Mutations in a minibinder against a Metabacillus DUF1798 family protein

The starting design was a 68-residue helical minibinder that lay against its target, a DUF1798 family protein from Metabacillus, through its first two helices. All structures and effects below came from computational prediction, and none was measured.

Target sequence: MKKLEERIVYYSKQLLLYNDECLNRFMNGMKKEDVLFFEQVKPEFEAITEVARKWKEEAVNWVKEKKPKYIHELQIDSTIQNIEQIILQSFYKDTNKQRFTNLHHSVQYVLDSIISETEKSNKVNF

Starting design: EEEEDDDEEELLIEAAILAFKLEDKLEKKGSKNSKAKKIIDNGFDLFDGKTEADAKKIAKKLKKLLEE

Computed backbone of the complex, before any changes:
């Protein structure tokens, strides 16, 4: 029954890994000519955003149940939008590096914050 | 005035994201809409560099269909 918080942490950690993979792809650089949209970009976008969708369901439920003070539904929605951007921008390194890393940091901050708040909430007040 | 590479790249990315969202919406509804499917394919082809269609116009069409 405490599986809600295990699920949000699980999906948040999954998205953190994808967020880091996108940063690594961006920093290592790919030419647009070498990117295969239907074989690589589209399947990856669909796979990651499916995890993001499940994360959003858990995050919304968690906000309703635990009512955390500093995490609101608007931040959840903006994180989804930022993940969508990070995935696609990681295949186009022409984007300004500072802008990309700011997006990456924004996603990382929200996911880390949820994990931290969830782990604090789960610590039993023995 | 707008201008630069950054604005074009943002439009291509926006069009692709809108295409993904519309495709998902239609699949979840079980909807067959051949006009919408064409516009979705245009959004993907813009990102893939396979078409010279107007990115701003395609993004507007996708956004309108998402709102319906």
């Amino acid at each position: 029954m405490k599986k809600l918080e295990e699920r949000i942490v699980y999906y948040s950690k999954q998205l953190l890994l994808y967020n880091d993979e996108c940063l690594n792809r961006f920093m290592n650089g790919m030419k647009k000519e070498d990117v295969l949209f239907f074989e690589q970009v589209k399947p990856e976008f669909e796979a990651i955003t499916e995890v993001a969708r499940k994360w959003k369901e858990e995050a919304v439920n968690w906000v309703k149940e635990k009512k955390p003070k500093y995490i609101h539904e608007l931040q959840i929605d903006s994180t989804i939008q930022n993940i969508e951007q990070i995935i696609l921008q990681s295949f186009y390194k022409d984007t300004n590096k500072q802008r990309f890393t700011n997006l990456h940091h924004s996603v990382q901050y929200v996911l880390d914050s949820i994990i931290s708040e969830t782990e604090k909430s789960n610590k039993v007040n023995f | 005035e707008e201008e630069e590479d950054d604005d074009e790249e943002e439009l291509l990315i926006e069009a692709a994201i809108l295409a993904f969202k519309l495709e998902d919406k239609l699949e979840k509804k079980g909807s067959k809409n051949s006009k919408a499917k064409k516009i979705i394919d245009n959004g993907f082809d813009l990102f893939d560099g396979k078409t010279e269609a107007d990115a701003k116009k395609i993004a507007k069409k996708l956004k309108k269909l998402l709102e319906e």

On the binder's first helix, I13, I17 and F20 covered a strip that included target F37, F45 and L88, while E10, K21 and E23 formed salt bridges with target R99, E84 and K42, respectively. On the second helix, F44 and F47 met an aromatic patch containing target F37, F38 and Y92. Each mutant was made from, and compared with, the best design up to that point, called the parent.

The mutant with E to K at position 9, E to D at position 23 and F to L at position 47 was predicted to be indistinguishable from the parent, which was kept. Binder L47 still touched target F37 and Y92 but no longer reached V41 or L88. D23 retained the salt bridge to target K42, and K9 gained a hydrogen bond to the backbone of target D94. Gains and losses may have cancelled.

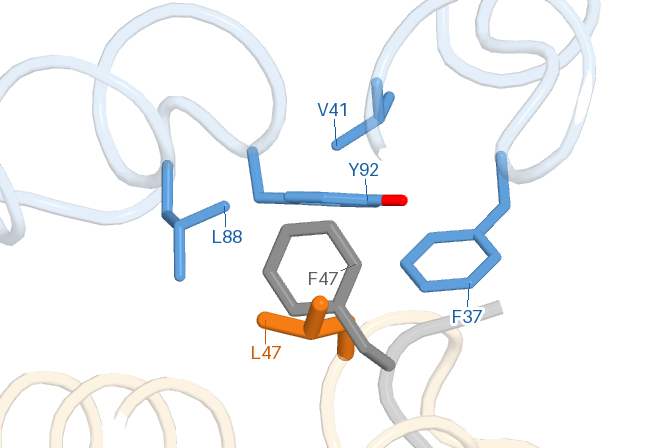
F to L at position 47 beside target F37, V41, L88 and Y92, with the old side chain gray, the new one orange and target residues blue. The close-ups each come from a single predicted structure, whose polar contacts are dashed; a bond that most other predictions lack is treated as absent in the text.

When E to M at position 2, E to G at position 9 and D to A at position 45 were modeled, the complex was stabilized, and this mutant became the parent. Binder E9 had only grazed target Y92, D94 and T95, and G9 grazed Y92 alone. M2 and A45 made no steady contact. The contacts did not explain the gain, although shedding acidic groups near target D94 might have helped.

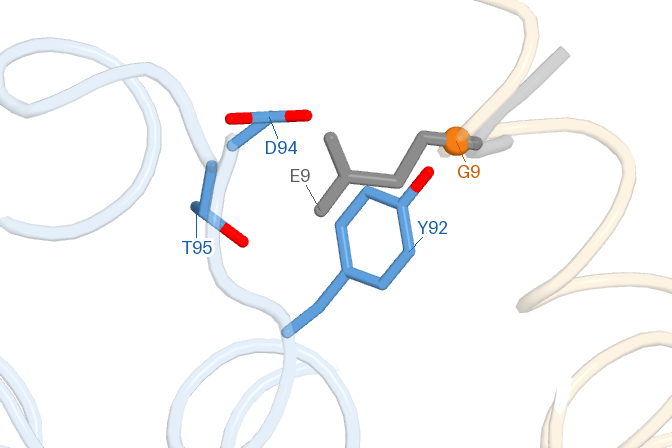
E to G at position 9, with target Y92, D94 and T95.

D to K at position 7, G to I at position 9, F to M at position 20 and F to H at position 44 were together predicted to be strongly unfavorable. Binder M20 traded contact with target E46 for L88, and H44 lost target K42. I9 settled against target Y92 and D94, while binder L12 lost Y92. Replacing two phenylalanines with a flexible chain and a polar ring plausibly loosened the hydrophobic center.

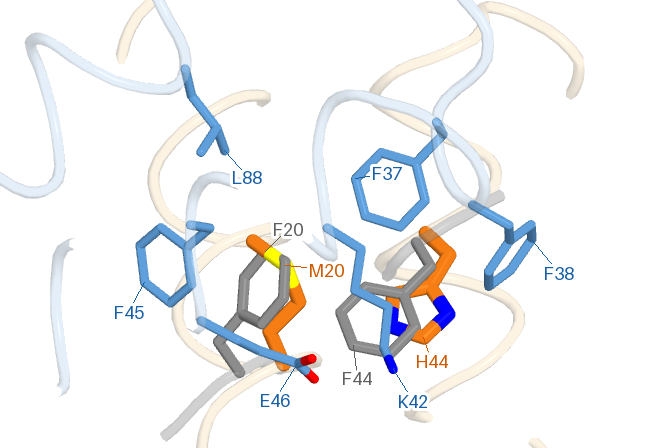
F to M at position 20 and F to H at position 44, with target F37, F38, K42, F45, E46 and L88.

In the mutant with G to N at position 9 and K to Y at position 28, the computed interaction was weakened. Binder Y28 removed a positive charge from near target R53 but made no steady contact. N9 merely brushed the target loop around D94, and binder L12 again lost target Y92, suggesting that a side chain at position 9 could disturb nearby packing.

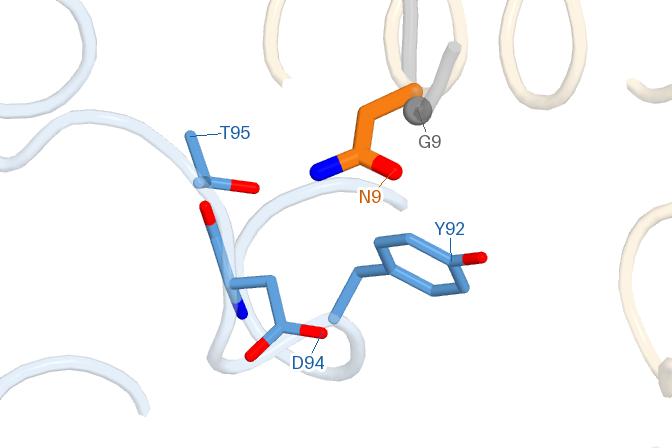
G to N at position 9, with target Y92, D94 and T95.

E to M at position 10 with L to I at position 12 gave a complex predicted to be tighter, and both mutations were carried forward. Binder M10 gave up the salt bridge to target R99 but still lay against that residue, as suits a nonpolar chain beside an arginine's long stem. I12 kept contact with target Y92, and binder F47 gained target V41 and F91. A better-seated F47 may have outweighed the lost charge pair.

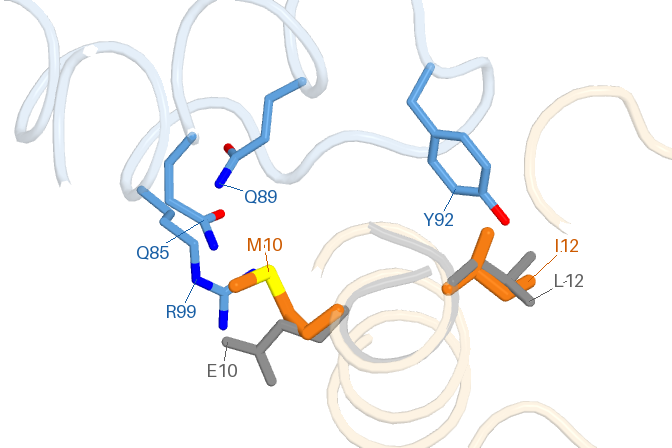
E to M at position 10 and L to I at position 12, with target Q85, Q89, Y92 and R99.

When D to N at position 6, I to Y at position 17, E to S at position 23 and G to S at position 49 were modeled, the complex was greatly destabilized and had no reliable arrangement. In the parent, binder I17 had nestled among target F45, E84, Q85 and L88, where tyrosine may have been too large. The salt bridges from binder D6 and E23 to target R99 and K42 were also removed.

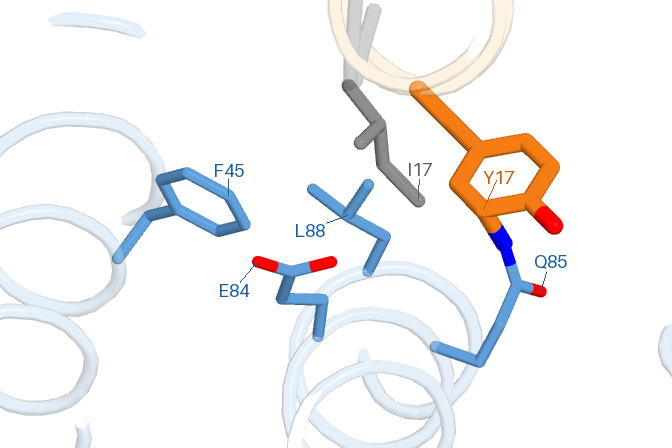
I to Y at position 17, with target F45, E84, Q85 and L88.

D to E at position 6, N to D at position 33 and I to V at position 40 had essentially no predicted effect, and the parent stood. The longer binder E6 kept the salt bridge to target R99 and added a hydrogen bond to target N96, to no evident benefit. The other two positions made no steady target contact.

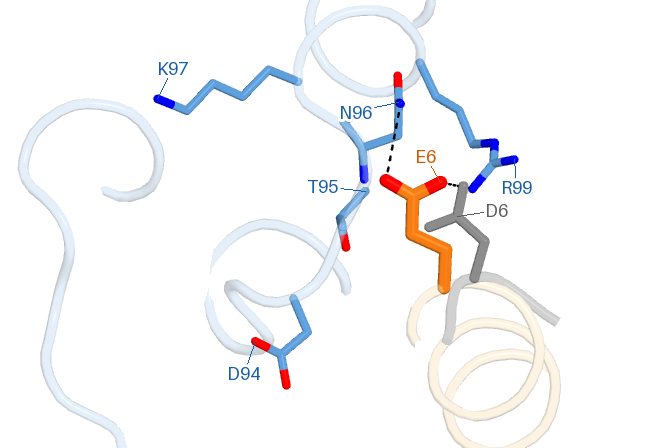
D to E at position 6, with target D94, T95, N96, K97 and R99.

In the mutant with M to E at position 10, A to N at position 16, E to Q at position 23 and F to Y at position 47, predicted binding was greatly weakened. Binder N16, Q23 and Y47 formed hydrogen bonds to target Y92, E46 and the K32 backbone, respectively. However, Y47 lost target L88 and F91, E10 scarcely reached target R99, and the salt bridge to target K42 disappeared. The new hydrogen bonds apparently could not repay these losses.

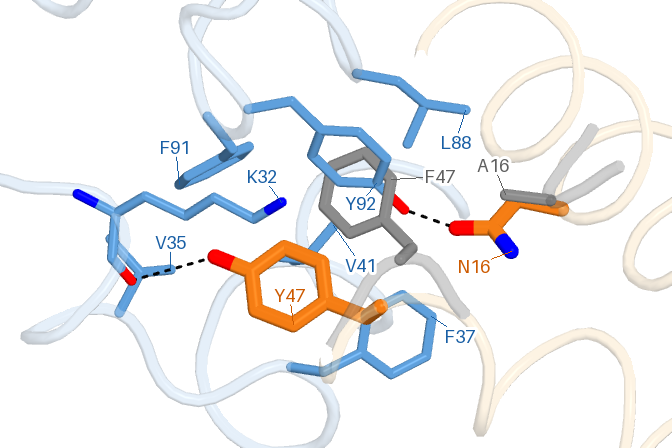
F to Y at position 47 and A to N at position 16, with target K32, V35, F37, V41, L88, F91 and Y92.

The mutant combining G to M at position 9, I to M at position 13, F to W at position 44 and F to M at position 47 was predicted to bind far more loosely. Binder M13 and W44 kept their predecessors' partners, and M9 only skimmed target T95. M47 lost target V41 and F91 despite a backbone hydrogen bond to Y92, which binder I12 no longer touched. Shape therefore seemed to matter as well as hydrophobicity.

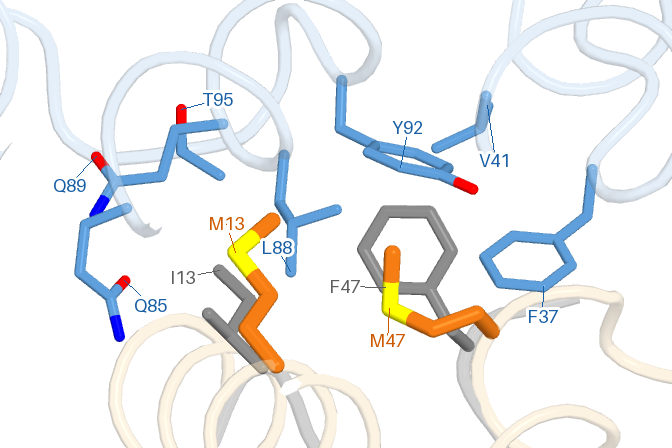
F to M at position 47 and I to M at position 13, with target F37, V41, Q85, L88, Q89, Y92 and T95.

When F to M at position 20 and E to I at position 23 were modeled, the complex was severely destabilized, with no dependable placement of the binder. Binder F20 had spanned target F37, K42, F45 and E46, and E23 had paired with K42. Removing both the ring and the charge probably left target K42 poorly partnered.

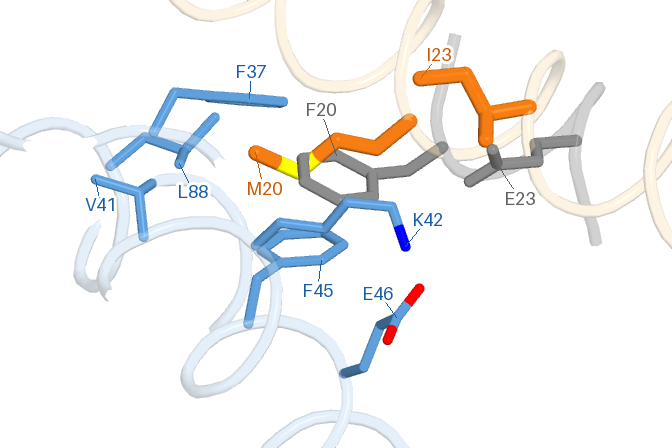
F to M at position 20 and E to I at position 23, with target F37, V41, K42, F45, E46 and L88.

E to S at position 1, A to T at position 16, D to E at position 41 and D to Q at position 48 were jointly computed to be favorable, giving a new parent. Binder A16 had hardly reached target L88, whereas the branched T16 packed against both L88 and F37, perhaps filling a small gap. Q48 kept the contact with target F37 without placing a charge beside its ring. S1 and E41 made no steady contact.

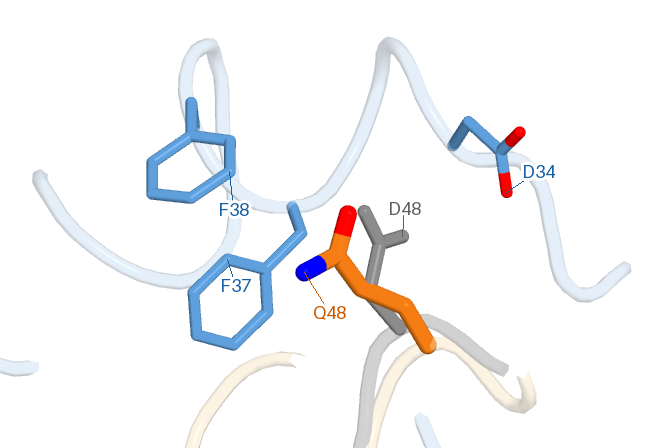
D to Q at position 48, with target D34, F37 and F38.

In the mutant with D to E at position 6 and K to D at position 60, the modeled interaction was preserved, and the parent was retained. Binder D6 had by now only brushed target D94 and R99, and E6 hydrogen-bonded to target N96. Position 60, on the third helix, lay outside the interface.

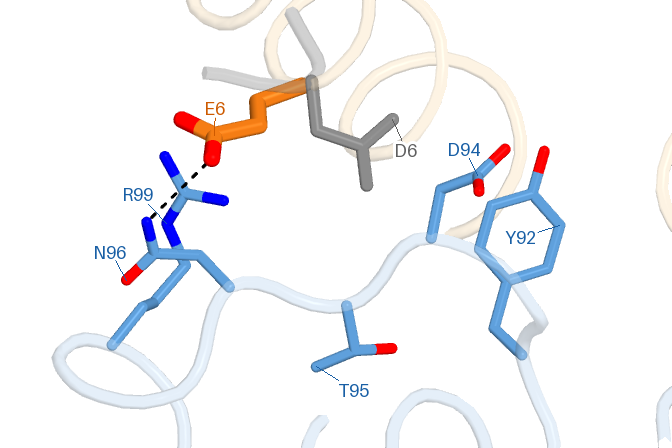
D to E at position 6, with target Y92, D94, T95, N96 and R99.

The mutant carrying D to E at position 5, F to M at position 44, F to N at position 47 and K to T at position 50 was predicted to be much looser than the parent. Binder M44 kept the same partners, and E5 and T50 made no steady contact. N47 hydrogen-bonded to target Y92 but lost V41, L88 and F91, while binder I12, F20 and Q48 also shed contacts. A small amide probably could not fill this hydrophobic site.

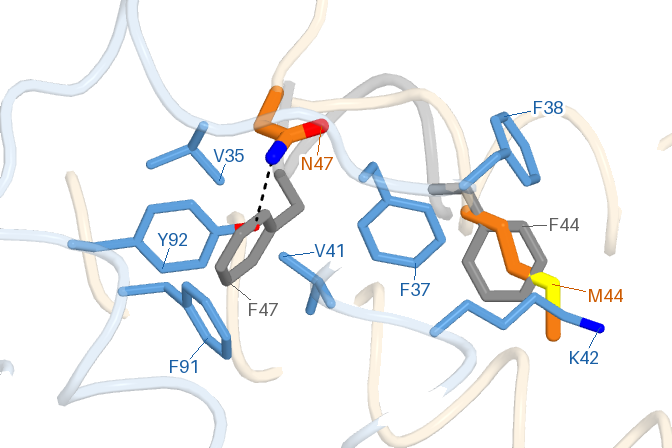
F to N at position 47 and F to M at position 44, with target V35, F37, F38, V41, K42, F91 and Y92.

When D to E at position 6, S to P at position 34 and K to E at position 35 were modeled, the complex was essentially unaffected, so none was adopted. Binder E6 only skirted target D94, N96 and R99, and the two second-helix positions had no steady target contact.

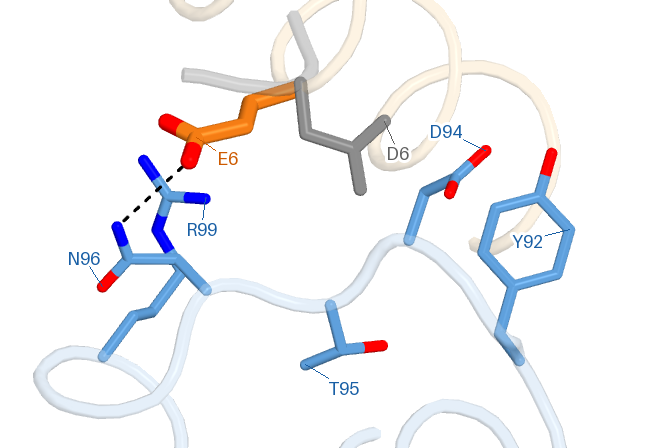
D to E at position 6, with target Y92, D94, T95, N96 and R99.

D to E at position 6, I to A at position 58 and K to D at position 60 had no clear computed effect, leaving the parent in place. Binder E6 engaged both target N96 and R99, but such polar contacts at the rim, probably exposed to water, appeared to be worth little. The third-helix mutations lay outside the interface.

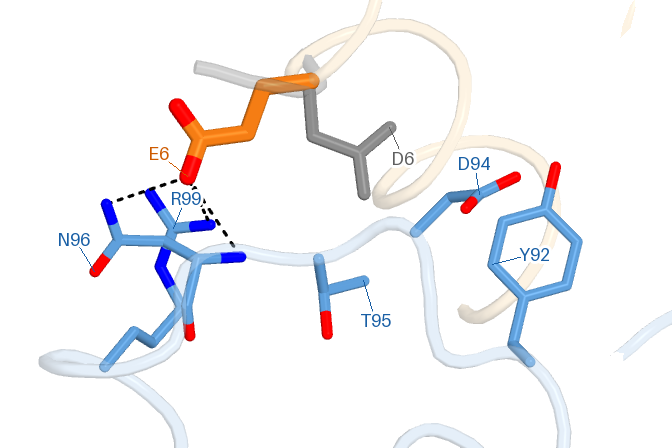
D to E at position 6, with target Y92, D94, T95, N96 and R99.

In the mutant with I to T at position 13, K to F at position 21 and F to E at position 47, the predicted interaction was drastically weakened and the binding geometry became uncertain. Binder I13 and F47 had both covered target L88 and Y92, and K21 had paired with target E84. Placing a carboxylate among aromatic rings was likely costly, although that mutation was not tested alone.

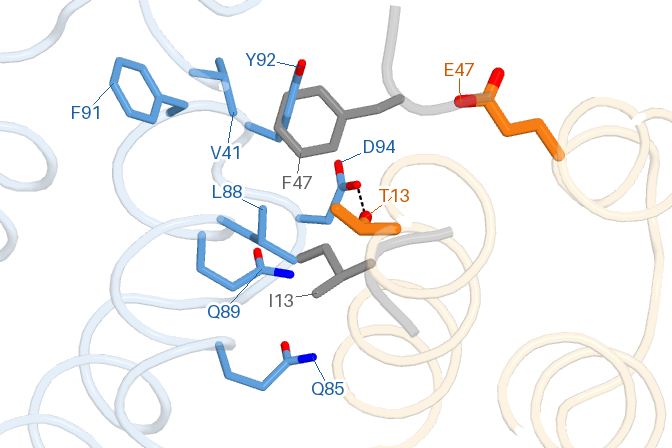
I to T at position 13 and F to E at position 47, with target V41, Q85, L88, Q89, F91, Y92 and D94.

The mutant with D to S at position 5, D to K at position 6, M to T at position 10 and D to W at position 24 was predicted to bind far more weakly, and no trustworthy pose emerged. Binder D5, D6 and M10 had all bordered target R99, so lysine may have introduced repulsion while threonine offered less packing. D24 had made no steady contact.

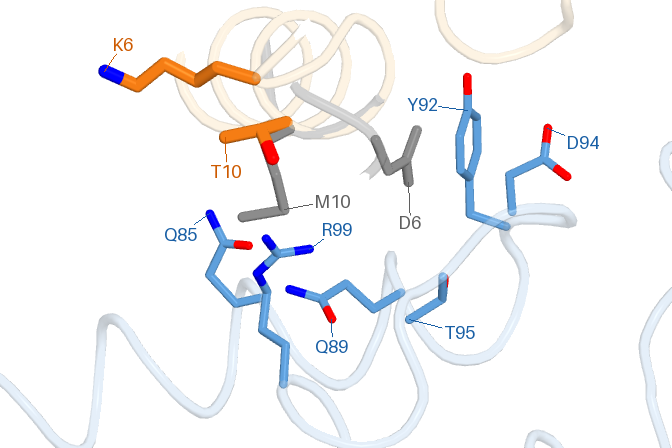
M to T at position 10 and D to K at position 6, laid onto the earlier design's pose, with target Q85, Q89, Y92, D94, T95 and R99.

When D to E at position 6 and I to A at position 58 were modeled, the complex was about as stable as the parent's. Binder E6 made only glancing contact with target D94, N96 and R99, and A58 had no steady partner, so the parent was kept.

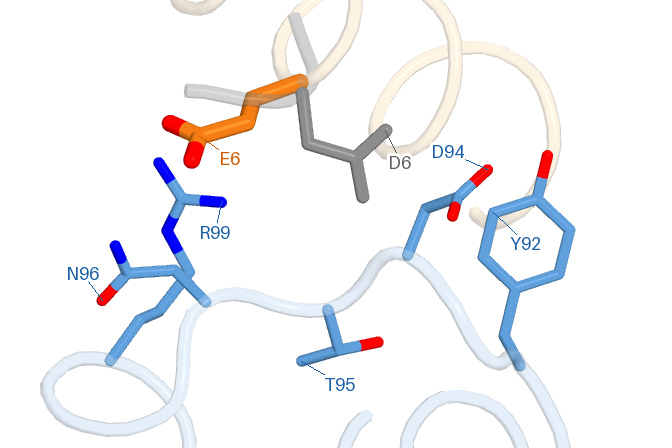
D to E at position 6, with target Y92, D94, T95, N96 and R99.

The best design thus carried S1, M2, G9, M10, I12, T16, E41, A45 and Q48. Its interface was confidently modeled, and it was predicted to bind far better than the starting design.

Final design: SMEEDDDEGMLIIEATILAFKLEDKLEKKGSKNSKAKKIIENGFALFQGKTEADAKKIAKKLKKLLEE

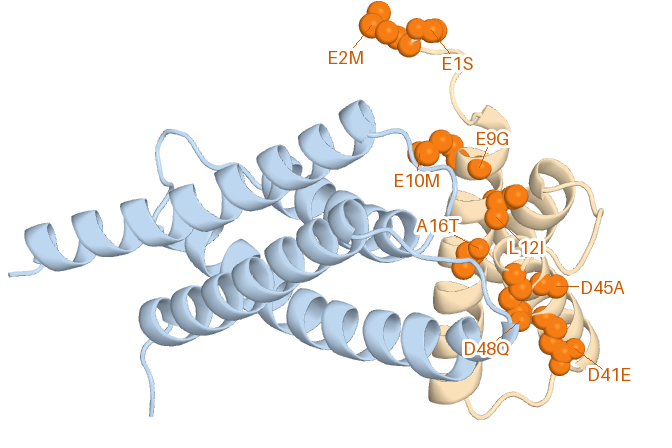
The whole final complex, with the target pale blue, the binder pale orange and side chains that differ from the start as orange spheres.

Because mutations came in groups, individual preferences remained inferences. The predictions favored a continuous hydrophobic face over target F37, F38, V41, F45, L88, F91 and Y92, built from phenylalanines at binder positions 20, 44 and 47 and isoleucines at 12, 13 and 17. Around it they favored glycine at binder position 9, methionine at 10 against target R99, a small branched residue at 16 and a neutral one at 48. Binder K21 and an acid at 23 complemented target E84 and K42.

The predictions disfavored mutants that replaced the central phenylalanines, especially with polar or charged residues, although leucine at binder position 47 was tolerated in one combination. Mutants with tyrosine at 17, lysine at 6 or no acid at 23 also fared poorly. Extra hydrogen bonds at the rim brought no predicted gain, and those nearer the center did not make up for lost packing.